Interviewer: Which surface of the target, resistin from Elapidae, does this antibody Fv cover?

Designer: A patch of strands and adjoining loops, where the starting design surrounds a proline and a lysine and rests against a methionine. Every structure and outcome here is computed, and nothing is measured.

Interviewer: The target sequence is: LPTFHLVCKTVSGQGAFATCPSGYLPTSCVCGMGCASWDIRQNSICNCQCPKIDRTSAWCCKVSFN

The starting design is: VH: EVKLVESGGGLVKPGGSLKLSCAASGFTDSYYLMSWVRQTADKRLEWVASINNGGNTFYSGSVKGRFTISRDIARNILYLQMSSLRSEDTAMYYCARDKEYTGLMEYWGQGTLVTVSA VL: DVVVTQTPLSLPVSLGDQASISCRSSQSLLDDEGNNYLEWYLQKPGQSPKLLIYKASNRASGVPDRFSGSGSGTDFTLKISRVEAEDLGVYYCFQDYGGTLTFGGGTKLEIK

Structure prediction before any mutation:
């Protein structure tokens, strides 16, 4: 049987958005300035939902097969 | 020179409506956040509403449901549609914008006065 | 709701004096990276507010080094080492942490 593992990396953007590269899915988002409100749009974009956000980070992962 | 110019203020009766504009000119950088901040006669400042570069809008609890922030990207104009106005909304309304994506209120206009009085 | 409280409400000074203005937050403004999301603004008579300090201690562009911000968590101070006539006006602290945006009530710096 094929084996697999997650390959993950952090992608950061200024402001309220961070977008995972093609083939990766965001599994979680981190918002600056103490913002705890975010959502994931289009299965690729972290969007932080507070009035002022200096940066957004997405933890982007994909399944890789050996 | 960079400039923010508010307009549309005036005298309005309680329950009335008013639309404010903030025209931005001379900017060569992009903004992250534009905001409305108001100042009452006692000099207190209150954040009113913000819109970010992705179009997300945010409102203080005192105006949510009554005010709508919007923008015309092509004309570089920020708007504040005010409805169901109350005497407590009487204030000088400033628009503010950040510099180079900081999210800080680094540029301010001169303000436009809104008076809500019977 | 985060409340920020400034003291004093009025601060009479002589030109050349040191001035110190306090801002206390009802909740911590410190994040886990060590940033304090507290700003200071000055509104001179007849003018719009102007940013002086961001992240508690960083001077905005063009702000003289006689202005300094300090503090962490809930207690913050703005100091002016040698007050000049151009420094007179109303000073506001402002917090922008945790999705809320709140100004302090203001401190009027005025001549004795």
């Amino acid at each position: 049987l094929p084996t697999f593992h997650l390959v993950c990396k952090t992608v950061s953007g200024q402001g309220a958005f961070a977008t995972c590269p093609s083939g990766y899915l965001p599994t979680s988002c981190v918002c600056g300035m103490g913002c705890a409100s975010w959502d994931i749009r289009q299965n690729s974009i972290c969007n932080c939902q507070c009035p002022k956000i200096d940066r957004t980070s997405a933890w982007c992962c994909k399944v890789s097969f050996n | 020179e960079v400039k923010l110019v508010e307009s549309g203020g005036g005298l309005v009766k309680p329950g009335g409506s008013l639309k404010l504009s903030c025209a931005a000119s001379g900017f060569t950088d992009s903004y992250y956040l534009m905001s409305w901040v108001r100042q009452t006669a006692d000099k207190r400042l209150e954040w009113v509403a913000s819109i970010n570069n992705g179009g997300n809008t945010f409102y203080s609890g005192s105006v949510k449901g009554r005010f709508t922030i919007s923008r015309d990207i092509a004309r570089n104009i920020l708007y504040l549609q005010m409805s169901s106005l109350r005497s407590e909304d009487t204030a000088m309304y400033y628009c503010a914008r950040d510099k180079e994506y900081t999210g800080l209120m680094e540029y301010w206009g001169q303000g436009t006065l809104v008076t809500v009085s019977a | 709701d985060v409340v920020v409280t400034q003291t004093p409400l009025s601060l009479p000074v002589s030109l050349g004096d040191q001035a110190s203005i306090s801002c206390r937050s009802s909740q911590s403004l410190l994040d886990d990276e060590g940033n304090n999301y507290l700003e200071w603004y000055l509104q001179k008579p007849g003018q719009s507010p102007k940013l002086l300090i961001y992240k508690a201690s960083n001077r905005a562009s063009g702000v003289p080094d006689r202005f300094s911000g300090s503090g962490s968590g809930t207690d913050f101070t703005l100091k002016i080492s040698r007050v000049e006539a151009e420094d007179l006006g109303v000073y506001y602290c402002f917090q922008d942490y945790g999705g809320t945006l709140t100004f302090g009530g203001g401190t009027k710096l005025e001549i004795k």

Numbering is sequential along each chain. HC and LC mark heavy- and light-chain residues, and unmarked residues are the target's.

The first candidate combines HC N56->T, where asparagine hydrogen-bonds to N47, with LC Y97->Q, where tyrosine lies against M33 and G34. Is it a tighter or looser binder?

Designer: Looser, by prediction, with no reliable pose. Losing either the amide's reach or the ring's packing could be responsible.

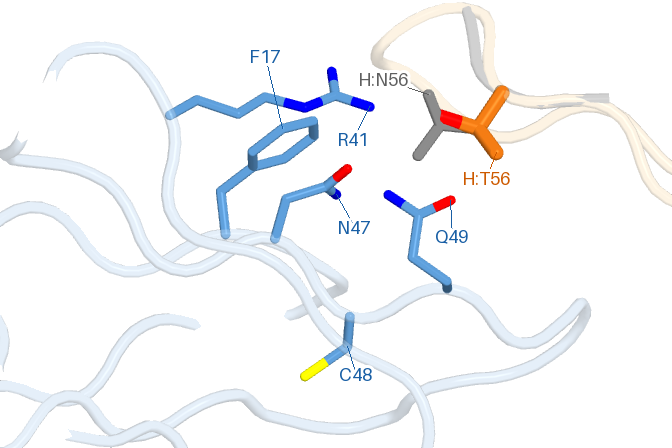
HC N56->T overlaid on the earlier pose near N47, with the old side chain gray, the new one orange and target residues blue. These views use one predicted model apiece and draw its polar contacts as dashes; a bond that most other predictions lack is treated as absent in the text.

Interviewer: Next come HC N56->I, at that N47 contact, and LC G98->N, where glycine bonds backbone to backbone with M33. Is binding stronger?

Designer: No, it should bind about as well. Isoleucine only grazes R41 and N47. Asparagine keeps the backbone bond, meets G34 and bonds to the A36 backbone, perhaps compensating.

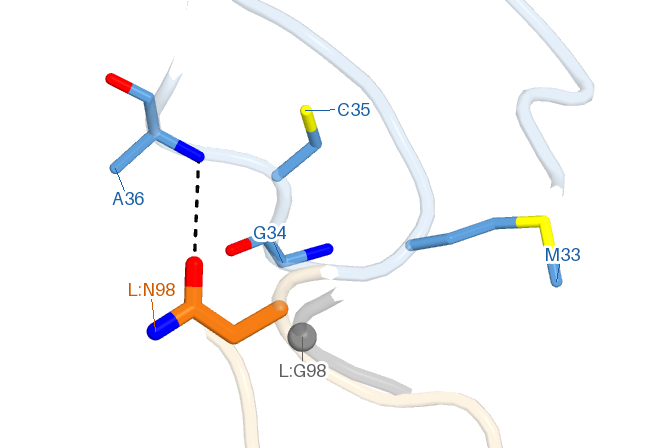
LC G98->N beside M33, G34 and A36.

Interviewer: HC N52 brushes A16. Would binding be better or worse after HC N52->Y, with LC G98->R at the M33 bond?

Designer: Much worse, the model suggests, and no pose is trustworthy. Either larger side chain might crowd the interface.

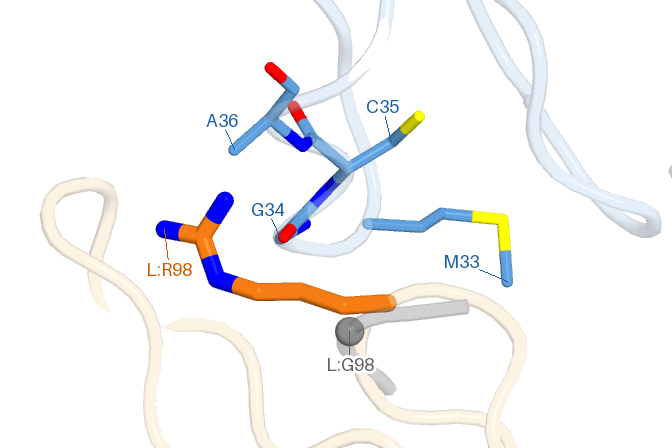
LC G98->R overlaid on the earlier pose near M33 and G34.

Interviewer: HC Y32 contacts G15, A16 and I53, bonding to the I53 backbone. Does HC Y32->G, with HC N52->R beside A16, tighten or loosen binding?

Designer: Neither; predicted affinity is similar. Glycine gives up those contacts, while arginine rests on A16 and bonds to the C48 backbone, possibly an even trade.

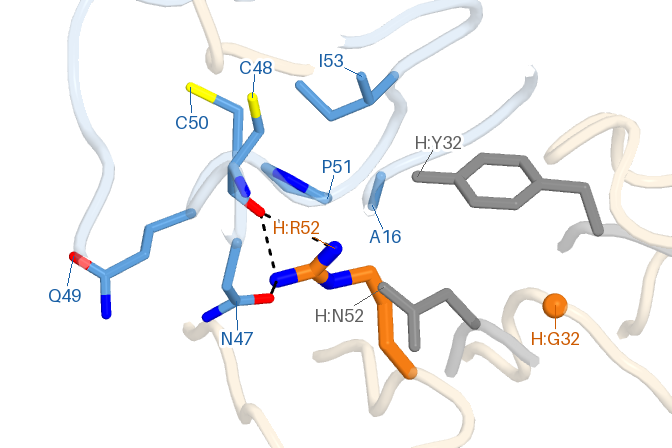
HC N52->R and HC Y32->G near A16, C48 and I53.

Interviewer: Take HC N52->H, beside A16, and LC Y97->T, replacing the ring on M33 and G34. Is that stronger?

Designer: No, it is predicted to be far weaker, without a dependable pose. Threonine may cover the methionine poorly, though histidine could also be at fault.

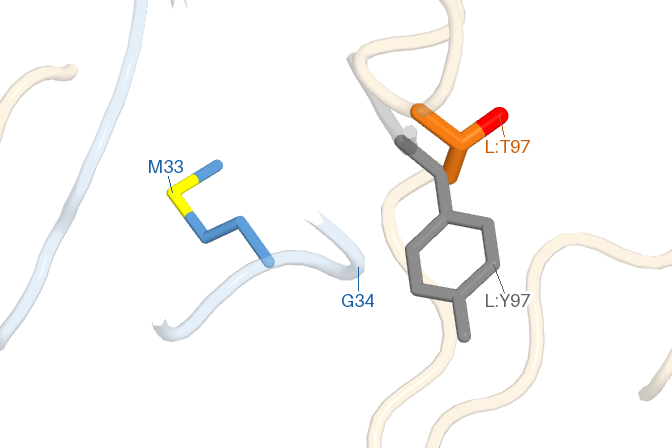
LC Y97->T overlaid on the earlier pose beside M33 and G34.

Interviewer: HC F58 lies along Q49, C50 and P51, and LC L101 touches P51 and K52. Better or worse after HC F58->N and LC L101->F?

Designer: Far worse in the prediction, with placement uncertain. Both substitutions reshape the hydrophobic surroundings of P51, which may need a close fit.

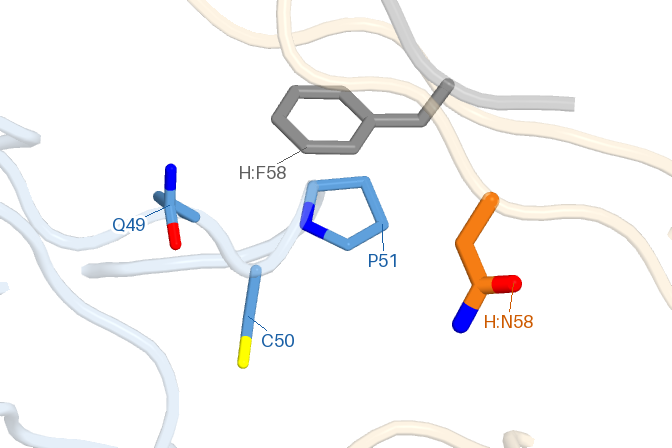
HC F58->N beside Q49, C50 and P51.

Interviewer: What about HC Y32->F, at the G15, A16 and I53 contact, with HC F58->I beside P51? Tighter or looser?

Designer: Looser, as computed, and no clear pose emerges. Isoleucine is hydrophobic too, so the flat shape of HC F58 may matter.

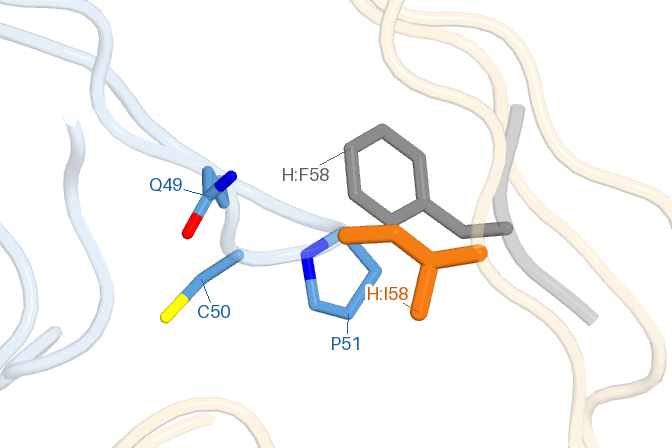
HC F58->I beside Q49, C50 and P51.

Interviewer: HC N53 grazes F17. Is binding stronger with HC N53->H, plus HC Y32->S at the G15, A16 and I53 contact?

Designer: Yes, it is predicted to be stronger, and this becomes the working design. Serine makes no lasting contact, but histidine takes over G15 and A16 and bonds to the A16 backbone. Elsewhere, HC Y31 meets F17, HC N52 bonds to the C48 backbone and LC F94 reaches K52, suggesting a better overall fit.

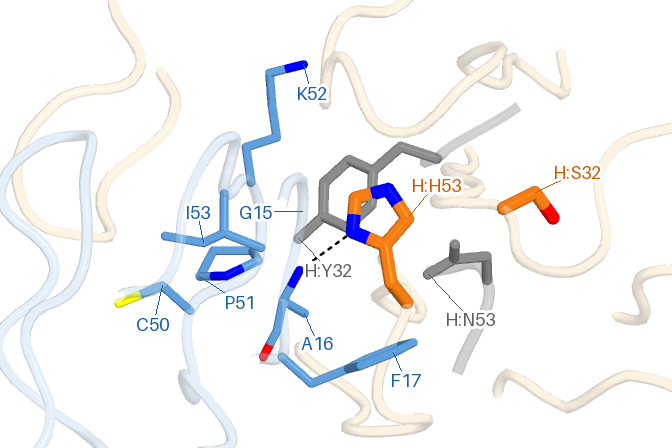
HC N53->H and HC Y32->S near G15, A16 and I53.

Interviewer: The HC G54 backbone bonds to R41, while LC D96 touches M33 and forms a salt bridge with K52. Better or worse after HC G54->Y and LC D96->G?

Designer: Better, by prediction, so both carry forward. Tyrosine spreads across F17, R41 and N47, while glycine only skims M33 and K52. The ring's packing may outweigh the lost bridge, especially as LC E39 also pairs with K52.

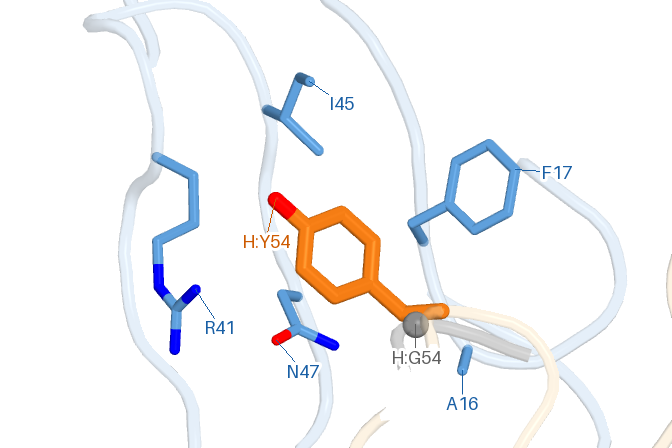
HC G54->Y among F17, R41 and N47.

Interviewer: HC L104 lightly touches M33 and K52. Is HC L104->A, with LC G98->Y at the M33 backbone bond, tighter or looser than the working design?

Designer: Much looser in the model. Tyrosine keeps that bond and meets G34, and alanine grazes K52. However, HC S50 leaves P51 and HC N52 loses A16 and C48, so the heavy chain may sit less well.

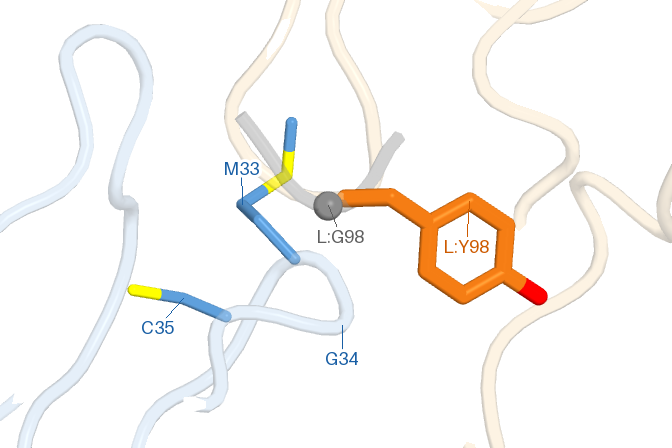
LC G98->Y beside M33, G34 and C35.

Interviewer: HC E100 brushes Q14, and LC Y97 covers M33 and G34. Do HC E100->D and LC Y97->F make a stronger binder?

Designer: Yes, stronger as computed, and both join the working design. Each keeps its predecessor's contacts, and HC Y31 regains F17, which it lost when the previous pair was adopted. The tyrosine hydroxyl seems dispensable, but the contacts explain little of the gain.

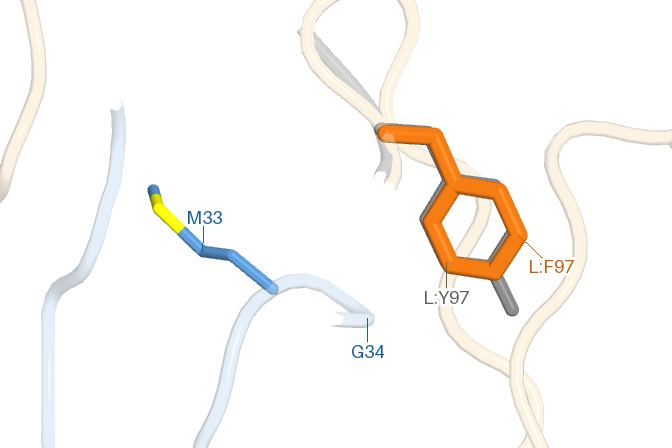
LC Y97->F beside M33 and G34.

Interviewer: HC S50 sits against P51, and LC E33 forms a salt bridge with R55. Better or worse after HC S50->P and LC E33->N?

Designer: The prediction is far worse, with no credible pose. Asparagine removes the charge, and proline may distort the antibody's backbone.

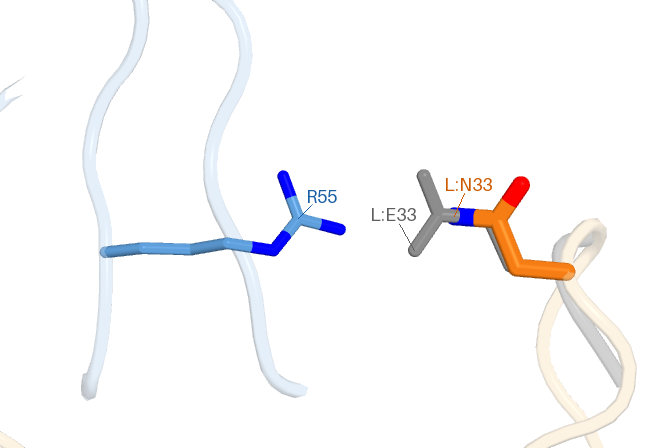
LC E33->N overlaid on the earlier pose beside R55.

Interviewer: HC Y54->D replaces the ring on F17, R41 and N47, and LC G96->D replaces the glycine skimming M33 and K52. Tighter or looser?

Designer: Far looser, by prediction. HC D54 touches A16 and bonds to N47, and the K52 bridge returns, but HC Y31 and HC N52 lose contacts. These polar gains apparently cannot replace the aromatic packing.

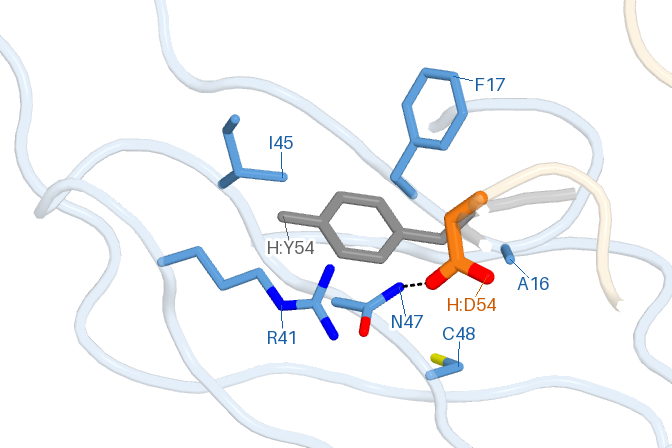
HC Y54->D near A16, F17, R41 and N47.

Interviewer: HC N56 bonds to N47 and touches Q49, while LC G99 grazes P51. Is binding stronger with HC N56->F and LC G99->Y?

Designer: No, it is expected to be much weaker. Phenylalanine meets R41 and Q49, and tyrosine meets S37 and C50, but the N47 bond goes, as do heavy-chain contacts with A16, F17 and P51. The added bulk may displace neighbours.

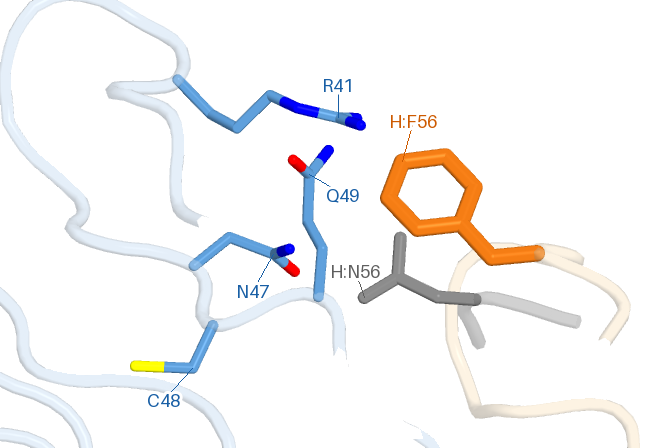
HC N56->F near R41, N47 and Q49.

Interviewer: HC G103 bonds to K52 through its backbone. Better or worse after HC G103->R, with HC Y54->G at the F17, R41 and N47 patch?

Designer: Much worse, as modelled. Arginine keeps the backbone bond, but glycine hardly reaches F17 and R41. The missing ring is a plausible cause, and positive charge near K52 may contribute.

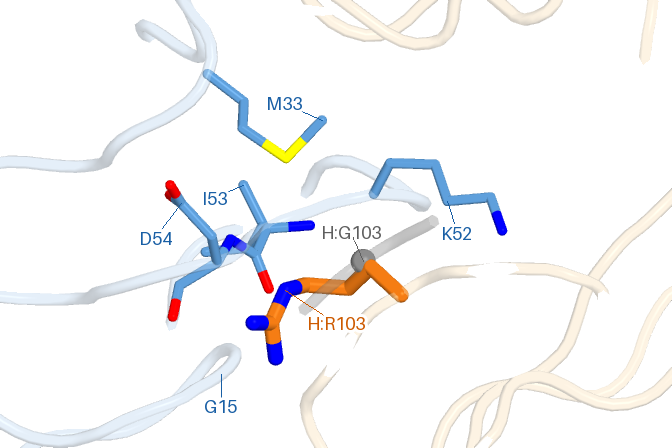
HC G103->R near K52, I53 and D54.

Interviewer: Suppose HC Y54->G comes instead with HC F58->Y, on the Q49 to P51 stretch. Tighter or looser?

Designer: Looser, the model says. The new tyrosine keeps that packing and bonds to the Q49 and C50 backbones, while the glycine backbone bonds to R41. Extra hydrogen bonds again seem not to repay the lost ring.

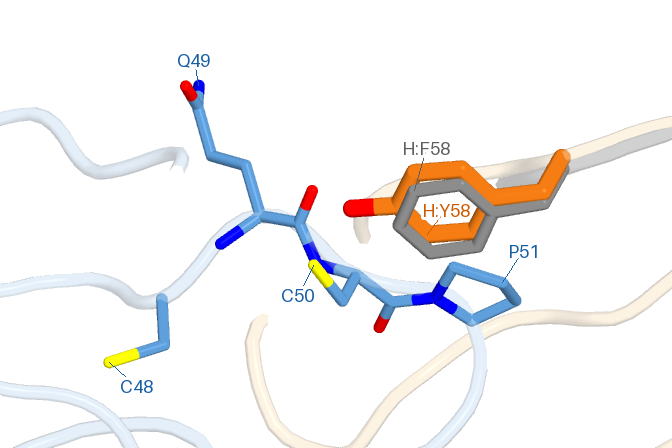
HC F58->Y beside Q49, C50 and P51.

Interviewer: HC Y31 rests on F17, and LC F94 on K52. Do HC Y31->H and LC F94->H strengthen binding?

Designer: No, predicted binding is far weaker, and the pose is unresolved. Smaller, more polar rings may pack poorly against phenylalanine and lysine's hydrocarbon stem.

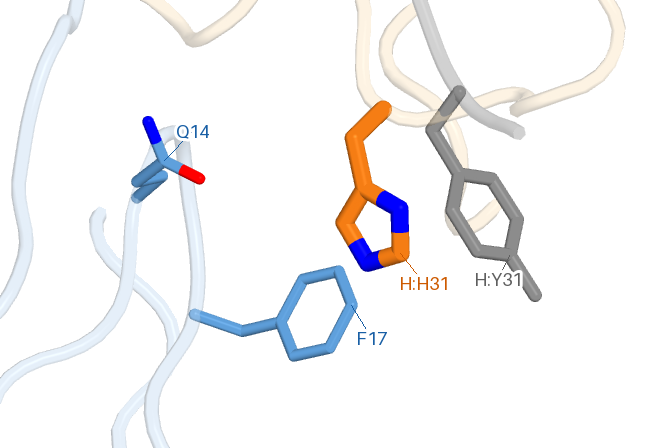
HC Y31->H overlaid on the earlier pose near Q14 and F17.

Interviewer: Which design comes out best?

Designer: The one carrying HC Y32->S, HC N53->H, HC G54->Y, HC E100->D, LC D96->G and LC Y97->F. It is predicted to bind far better than the start, with a confidently modelled interface.

Its sequence is: VH: EVKLVESGGGLVKPGGSLKLSCAASGFTDSYSLMSWVRQTADKRLEWVASINHYGNTFYSGSVKGRFTISRDIARNILYLQMSSLRSEDTAMYYCARDKDYTGLMEYWGQGTLVTVSA VL: DVVVTQTPLSLPVSLGDQASISCRSSQSLLDDEGNNYLEWYLQKPGQSPKLLIYKASNRASGVPDRFSGSGSGTDFTLKISRVEAEDLGVYYCFQGFGGTLTFGGGTKLEIK

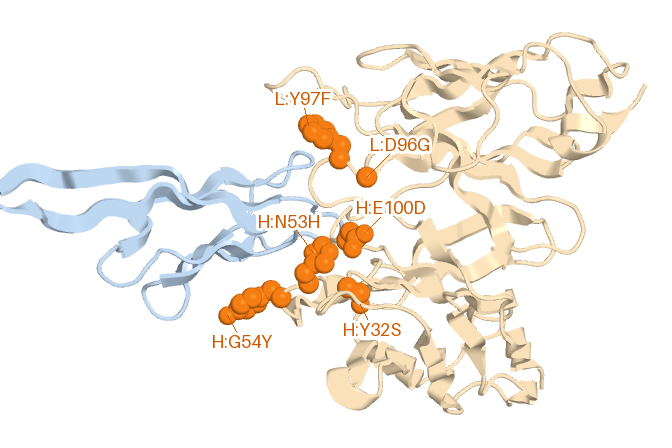
The final complex, with the target pale blue, the binder pale orange and side chains that differ from the start as orange spheres.

Interviewer: So what does this target want from a binder?

Designer: The substitutions come in pairs, so individual credit is uncertain. Still, the predictions favor rings at HC Y54 over F17, R41 and N47, at HC H53 on G15 and A16, at HC Y31 on F17, and at LC F97 on M33 and G34. They favor hydrophobic cover for P51 and K52 from HC F58, LC L101 and LC F94, acids at LC E39 and LC E33 facing K52 and R55, and compact hydrogen-bonding amides at HC N52 and HC N56.

They disfavor candidates that strip those rings, or that combine proline at HC S50 with loss of the R55 bridge. Bulky replacements for LC G98, LC G99 or HC G103 also look risky, and a new hydrogen bond or salt bridge is no assurance of a gain when existing packing is lost.